The binder, a nanobody, covers several strands and adjoining loops of a DUF3558 domain-containing protein from Actinokineospora. This surface mixes a cluster of basic side chains with aromatic and aliphatic residues and scattered aspartates.

Target sequence: MSTTATTPVAAIDPCEWLPDSVVRELEITTPARPKKLKAGASCRWRAEKPVIADSFSIDITYYQDRGLTDFKGDQPRTPVRVGQHEGFQTLDDSKTGCVVALGLTDTSSVDIYVLGGPESQWCATANTVANQVESKVP

Starting nanobody sequence: EVQLVESGGRLVRTGGSLRLSCAASGSPVEDYNVGWFRQAPGKEREVVALIYDGDDETWHADFVKGRFTISRDNAKNTVYLQMNSLKPEDTAVYYCAAREGPLSLDYWGQGTQVTVSS

The two are predicted to dock like this:
């Protein structure tokens, strides 16, 4: 059942939102792995590197009942705009990665979470993914 | 919601080993990203290791690489931290925490003290 202003044509599945070209560009090494959450639908990819410290994961999560004001966390938020969607960028509170969150409706959202890898790349990667998925979110 | 209780912290000598447990109740622990964190007096809390929901993928901070290993036993609803080659700088209160996503509400345990003597 849709929680956005638009009725989805198909079931929401973030695993379909990352194009193969981006998978190759980011050197992702694993298949897309769907995750079922109580609060939404999510998908994870990993880029496994020879040096473990360079390895990272990307989670794209759709939240049907979480608007931008419902996100938690204590780290400073930087406003962002991706296409027609407003949102913010922040580190997670554990300082293990970067989150880009985009508002879809007053009560729904998507976030992109990059975990691991060189700290200087966390937010750059999250924004790259956000730009690629913006046209696919409801 | 999930409730977490840490145990296993104690005084050990440099070079020693210790296993911490994070027992979960209220929800299956495999439904959460679970992490071990530590905080020494006067220092910020820092992440030690993570285990991802739904699979056995793990992450370990560089400062514990090769010495600590996070694991999960779904039948016991428990997450572990095996700590080997302990150093005095590992002295801290160790916490486990669970979350469904990075900006979700964290569920924290009360902590367990690990003290490594020289």
């Amino acid at each position: 059942m849709s929680t956005t202003a638009t009725t989805p044509v198909a079931a929401i599945d973030p695993c379909e939102w990352l194009p193969d070209s981006v998978v190759r560009e980011l050197e992702i090494t694993t298949p897309a792995r769907p995750k079922k959450l109580k609060a939404g639908a999510s998908c994870r990819w990993r880029a496994e590197k020879p040096v473990i410290a360079d390895s990272f994961s990307i989670d794209i999560t759709y939240y049907q009942d979480r608007g931008l004001t419902d996100f938690k966390g204590d780290q400073p938020r930087t406003p962002v705009r991706v296409g027609q969607h407003e949102g913010f960028q922040t580190l997670d509170d554990s300082k293990t990665g970067c989150v880009v969150a985009l508002g879809l409706t007053d009560t729904s959202s998507v976030d992109i979470y990059v975990l691991g890898g060189p700290e200087s790349q966390w937010c750059a990667t999250a924004n790259t993914v956000a730009n690629q998925v913006e046209s696919k979110v409801p | 919601e999930v409730q977490l209780v840490e145990s296993g912290g104690r005084l050990v000598r440099t070079g020693g080993s210790l296993r911490l447990s994070c027992a979960a109740s209220g929800s299956p622990v495999e439904d959460y990203n679970v992490g071990w964190f530590r905080q020494a007096p006067g220092k910020e809390r820092e992440v030690v290791a993570l285990i991802y929901d739904g699979d056995d993928e793990t992450w370990h901070a560089d400062f514990v690489k090769g010495r600590f290993t996070i694991s999960r036993d779904n039948a016991k609803n428990t997450v572990y931290l095996q700590m080997n080659s302990l150093k005095p700088e590992d002295t801290a209160v160790y916490y486990c925490a669970a979350r469904e996503g990075p900006l979700s509400l964290d569920y924290w345990g009360q902590g367990t003290q690990v003290t490594v003597s020289s």

Residues are numbered sequentially along each chain, without an antibody numbering scheme. All structures and outcomes are computational predictions, and none has been confirmed by experiment. Each candidate is made from and compared with the current lead, initially the starting nanobody.

## Candidate 1: P102L

P102L, in CDR3, gives a poorer predicted binder. Pro102 rests against the target's Val99 and Tyr113, whereas the leucine variant cannot be placed reliably, leaving no new contacts to interpret. Proline stays.

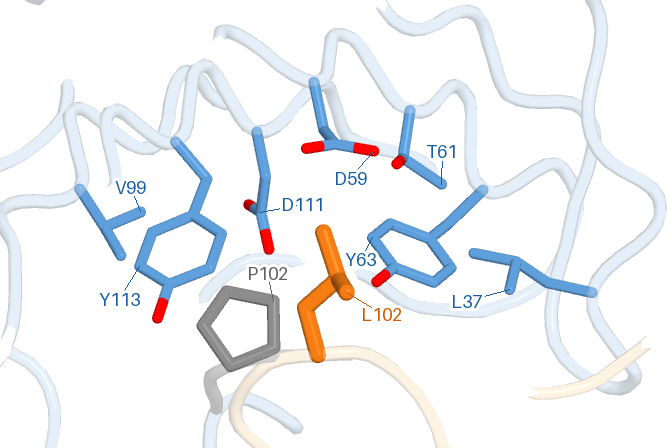
P102L, with the old side chain in gray, the new one in orange, and target residues including Val99 and Tyr113 in blue. Each close-up shows one of several predicted models, with close polar atoms joined by dashes; the description keeps to bonds found in a majority of the models.

## Candidate 2: Y52P

Y52P, in CDR2, leaves predicted binding about the same. Tyr52 lies against the target's Arg44 and Leu115, while proline reaches only Arg44. A salt bridge to that arginine also passes from the binder's Asp55 to Asp56, suggesting that the loop can adjust. The edit is not kept.

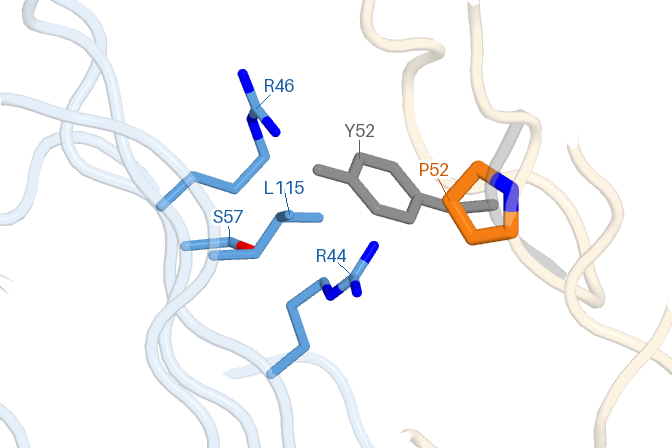
Y52P beside target residues Arg44, Arg46, Ser57 and Leu115.

## Candidate 3: L50F

The CDR2 edit L50F is predicted to be harmless but no help. Contact shifts from the target's Leu115 to Ser94. In CDR3, Arg99 gains a hydrogen bond to target Tyr113, Leu103 switches its backbone pairing from target Lys72 to Asp93, and Ser104 settles against Lys72. The current lead stands.

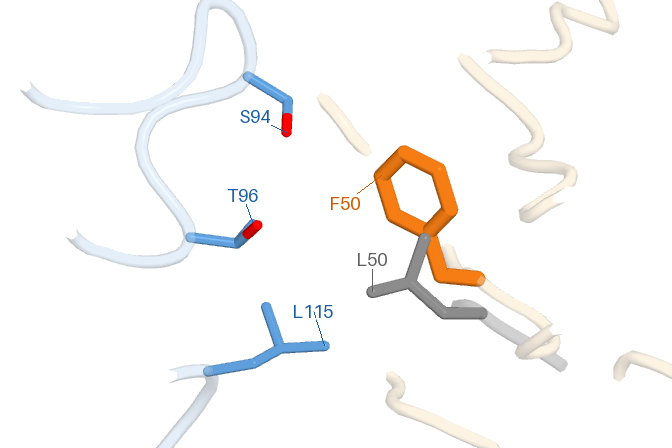
L50F with target residues Ser94, Thr96 and Leu115.

## Candidate 4: D55Q

D55Q, also in CDR2, is neither favored nor disfavored by the calculation. Asp55 forms salt bridges with the target's Arg33 and Arg44, while glutamine only grazes Arg33. These ion pairs may earn little more than the cost of shedding water. Aspartate stays.

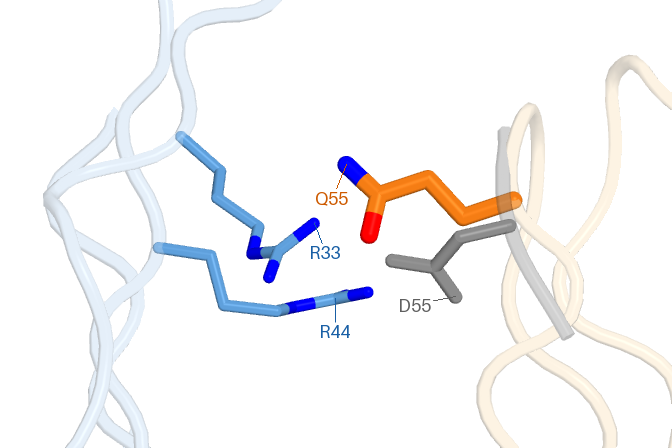
D55Q near the target's Arg33 and Arg44.

## Candidate 5: D53E

D53E makes no appreciable difference to predicted binding. In CDR2, Asp53 forms salt bridges with the target's Lys35 and Arg44, plus a backbone hydrogen bond to Arg44. The longer glutamate keeps both arginine contacts but loses the lysine, which appears dispensable. The edit is set aside.

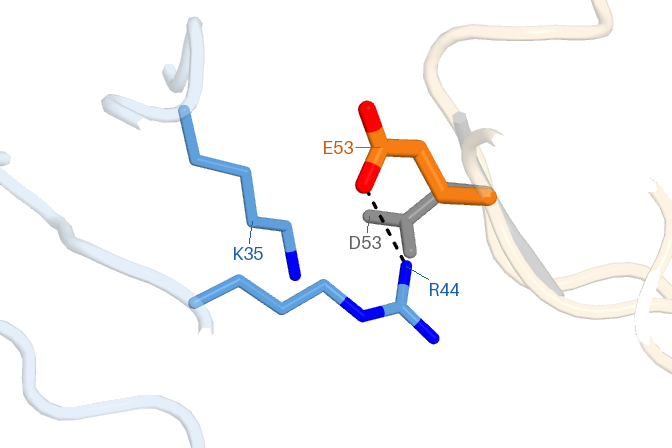
D53E near target Lys35 and Arg44, with the old binder laid onto the new pose.

## Candidate 6: D53F

D53F is predicted to be neutral. Phenylalanine gives up the aspartate's polar contacts and leans on target Lys35, which also gains a backbone hydrogen bond from the binder's Asp31. The exchange seems even, implying that position 53 need not be charged. The current lead is unchanged.

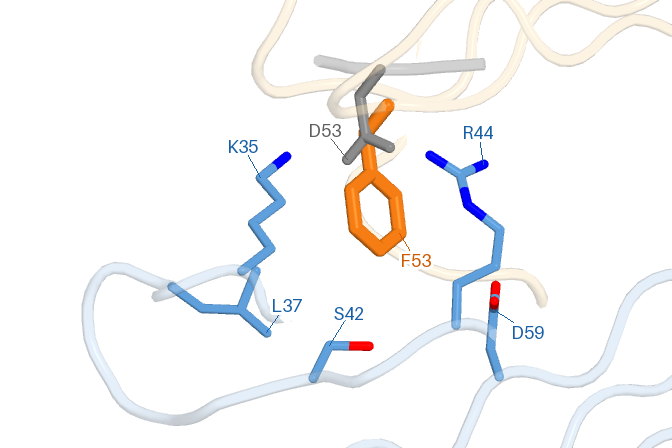
D53F among target residues Lys35, Leu37, Arg44 and Asp59.

## Candidate 7: Y52L

Y52L is predicted to strengthen binding and becomes the current lead. Leucine touches the same target residues as tyrosine, Arg44 and Leu115, and may fit better between the arginine's hydrocarbon stem and the nonpolar Leu115. CDR3 contacts rearrange too, including a hydrogen bond from Arg99 to target Tyr113. However, the same changes accompany L50F without benefit, so they alone do not explain the gain.

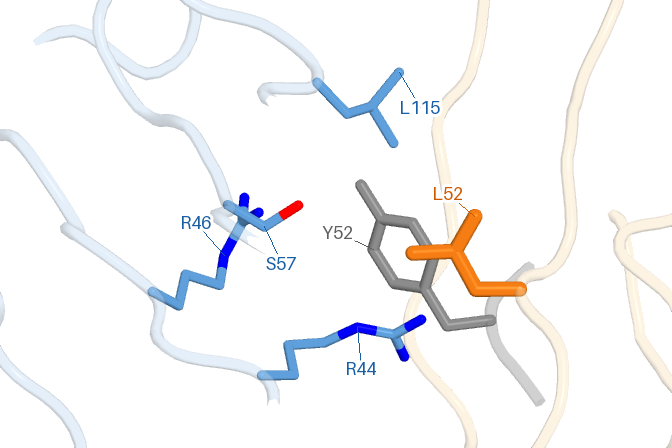
Y52L beside target residues Arg44, Arg46, Ser57 and Leu115.

## Candidate 8: P102Y

With P102Y, predicted binding holds level. In the current lead, Pro102 contacts the target's Phe71, Val99, Asp111 and Tyr113. Tyrosine lies against target Asp59 and Tyr113 and hydrogen-bonds to Lys35 and Asp59. These bonds, which a leucine side chain cannot make, may offset the lost packing. Proline is retained.

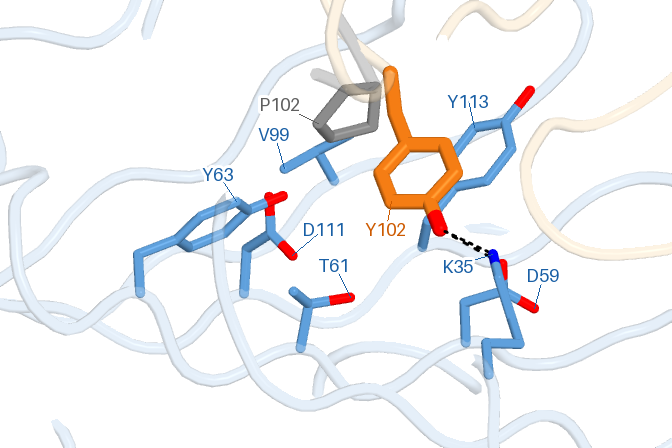
P102Y with target residues including Lys35, Asp59, Val99 and Tyr113.

## Candidate 9: L52G

L52G is disfavored by the calculation. Without a side chain, position 52 loses the target's Leu115 and scarcely reaches Arg44. Farther away, the binder's Arg99 loses its bonds to target Asp92, Ser94 and Tyr113, while Leu103 and Ser104 regain hydrogen bonds to target Lys72 and Arg66, respectively. Lost packing and a more flexible CDR2 are plausible causes, and leucine stays.

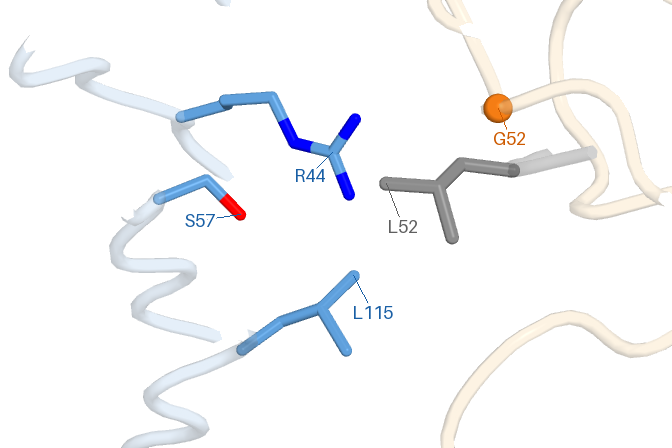
L52G near the target's Arg44, Ser57 and Leu115.

## Candidate 10: L52M

L52M yields a comparable predicted binder and is not adopted. Methionine preserves leucine's contacts with target Arg44 and Leu115. The binder's Arg99 loses the same bonds as in the glycine candidate, which suggests that glycine's penalty arises mainly at position 52 itself.

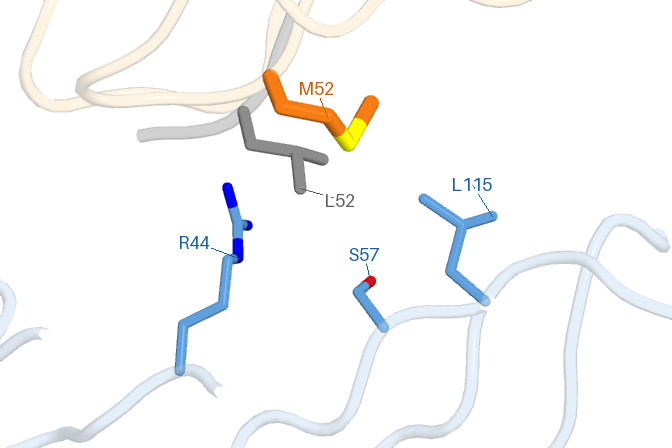
L52M near the target's Arg44, Ser57 and Leu115.

## Candidate 11: N33Y

N33Y, in CDR1, is predicted to be helpful and is carried forward. Asn33 only brushes the target's Tyr113. The larger tyrosine rests against that residue and hydrogen-bonds to target Asp59, so a ring with a polar tip seems to suit this mixed patch. Elsewhere, the binder's Asp55 gains packing and a salt bridge with target Arg33, while Arg99 loses its hydrogen bond to target Ser94.

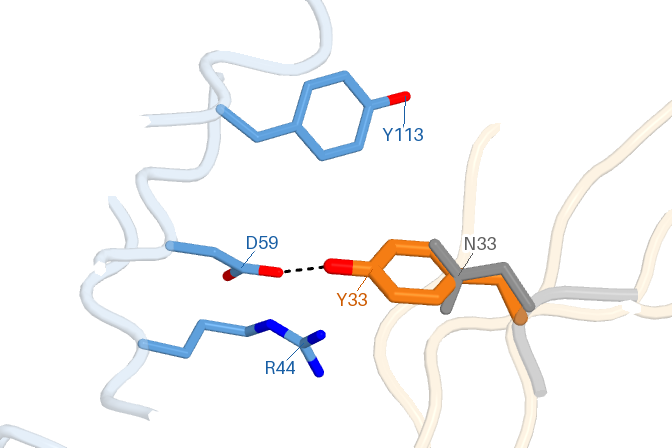
N33Y with target residues Arg44, Asp59 and Tyr113.

## Candidate 12: D106F

The CDR3 edit D106F gives a better predicted binder, which becomes the current lead. Asp106 sits close to the target's Asp93, placing two negative charges together. Phenylalanine makes only glancing contact with Asp93, so relief of repulsion is a likelier explanation than new packing.

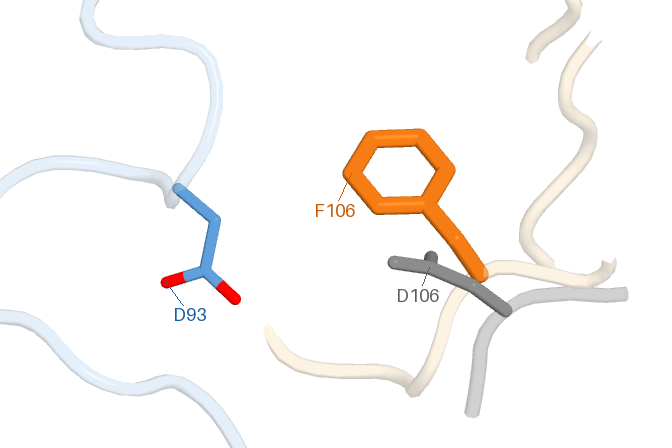
D106F beside the target's Asp93.

## Candidate 13: D53N/L103E

D53N/L103E is favored by the calculation, and both edits are kept. In CDR2, Asn53 gives up the salt bridges to target Lys35 and Arg44 but hydrogen-bonds to Arg44 and retains the backbone bond there. It also removes a negative charge near target Asp59.

In CDR3, Leu103 contacts the target's Phe71, Phe88, Thr90 and Val99. Glutamate keeps Phe71 and the backbone pairing with target Lys72, and adds a hydrogen bond and packing with Tyr63 and a salt bridge with Arg66. These may outweigh its proximity to target Asp111. The binder's Val47 and Phe106 also gain contacts with target Thr96 and Ser94, respectively. Neither edit is tested alone, so the credit cannot be divided.

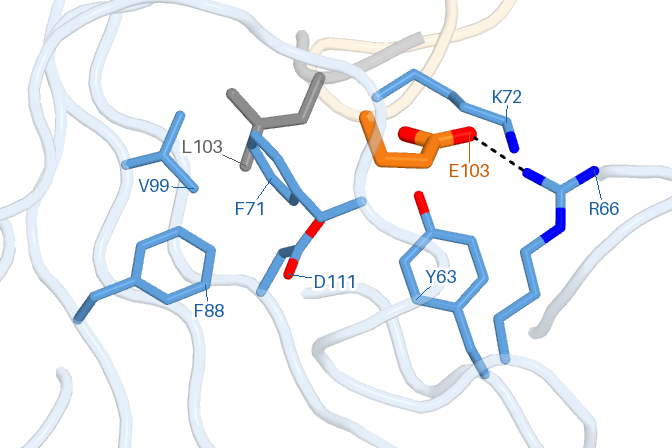
L103E among target residues including Tyr63, Arg66, Phe71, Lys72 and Asp111.

## Candidate 14: L50I

L50I leaves predicted binding essentially unchanged. Leu50 now lies against the target's Thr96, and isoleucine, equally large and nonpolar, does the same. Leucine stays.

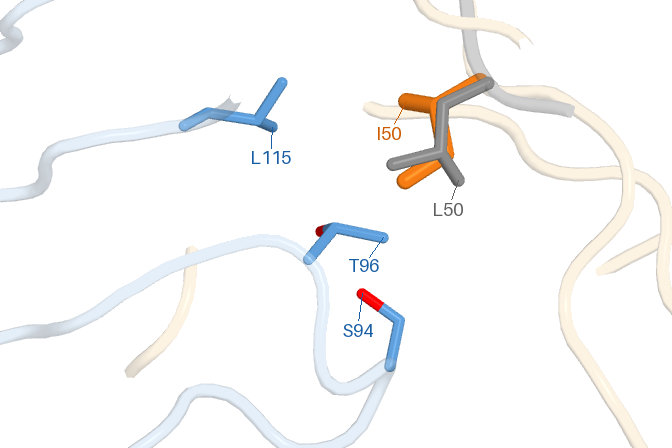
L50I with target residues Ser94, Thr96 and Leu115.

## Candidate 15: R99K

R99K, in CDR3, is predicted to be harmless, without being an improvement. Arg99 forms a salt bridge with target Asp92 and a hydrogen bond to Tyr113, whereas lysine only skims these residues and Asp93. The contacts do not explain why the loss costs so little. Arginine is retained.

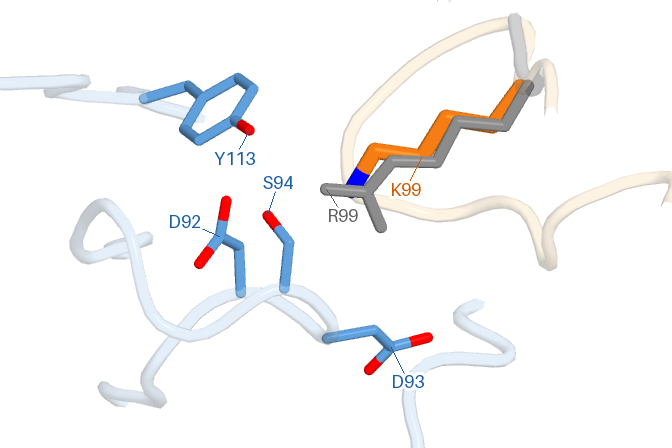
R99K near the target's Asp92, Asp93, Ser94 and Tyr113.

## The resulting design

Candidate 13 ranks highest and is a far better predicted binder than the starting nanobody. It carries N33Y/Y52L/D53N/L103E/D106F.

Final sequence: EVQLVESGGRLVRTGGSLRLSCAASGSPVEDYYVGWFRQAPGKEREVVALILNGDDETWHADFVKGRFTISRDNAKNTVYLQMNSLKPEDTAVYYCAAREGPESLFYWGQGTQVTVSS

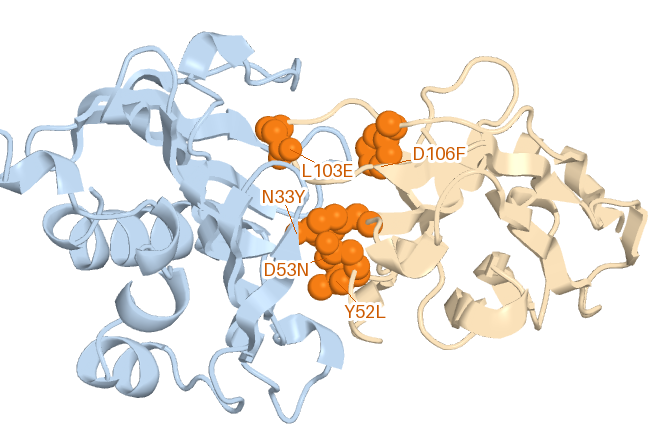
The whole final complex, with the target in pale blue, the binder in pale orange, and side chains that differ from the start as orange spheres.

## What the target asks of a binder

Against the target's strands, the predictions favor leucine or methionine at binder position 52, covering Arg44 and Leu115, and tyrosine at 33, reaching Tyr113 and Asp59. As a pair, they favor a neutral hydrogen-bonding asparagine at 53 and a glutamate at 103 that meets the target's Tyr63 and Arg66. Proline or tyrosine serves at 102. The binder's nonpolar Phe37, Val47, Leu50, Trp59 and Phe106 cover the target loop bearing Ser94 and Thr96.

The predictions disfavor glycine at 52, leucine at 102, and aspartate at 106 beside the target's Asp93. Salt bridges from binder positions 53, 55 and 99 can each be lost at little computed cost, so well-fitted packing and the relief of charge repulsion appear to be better guides here than the number of ion pairs.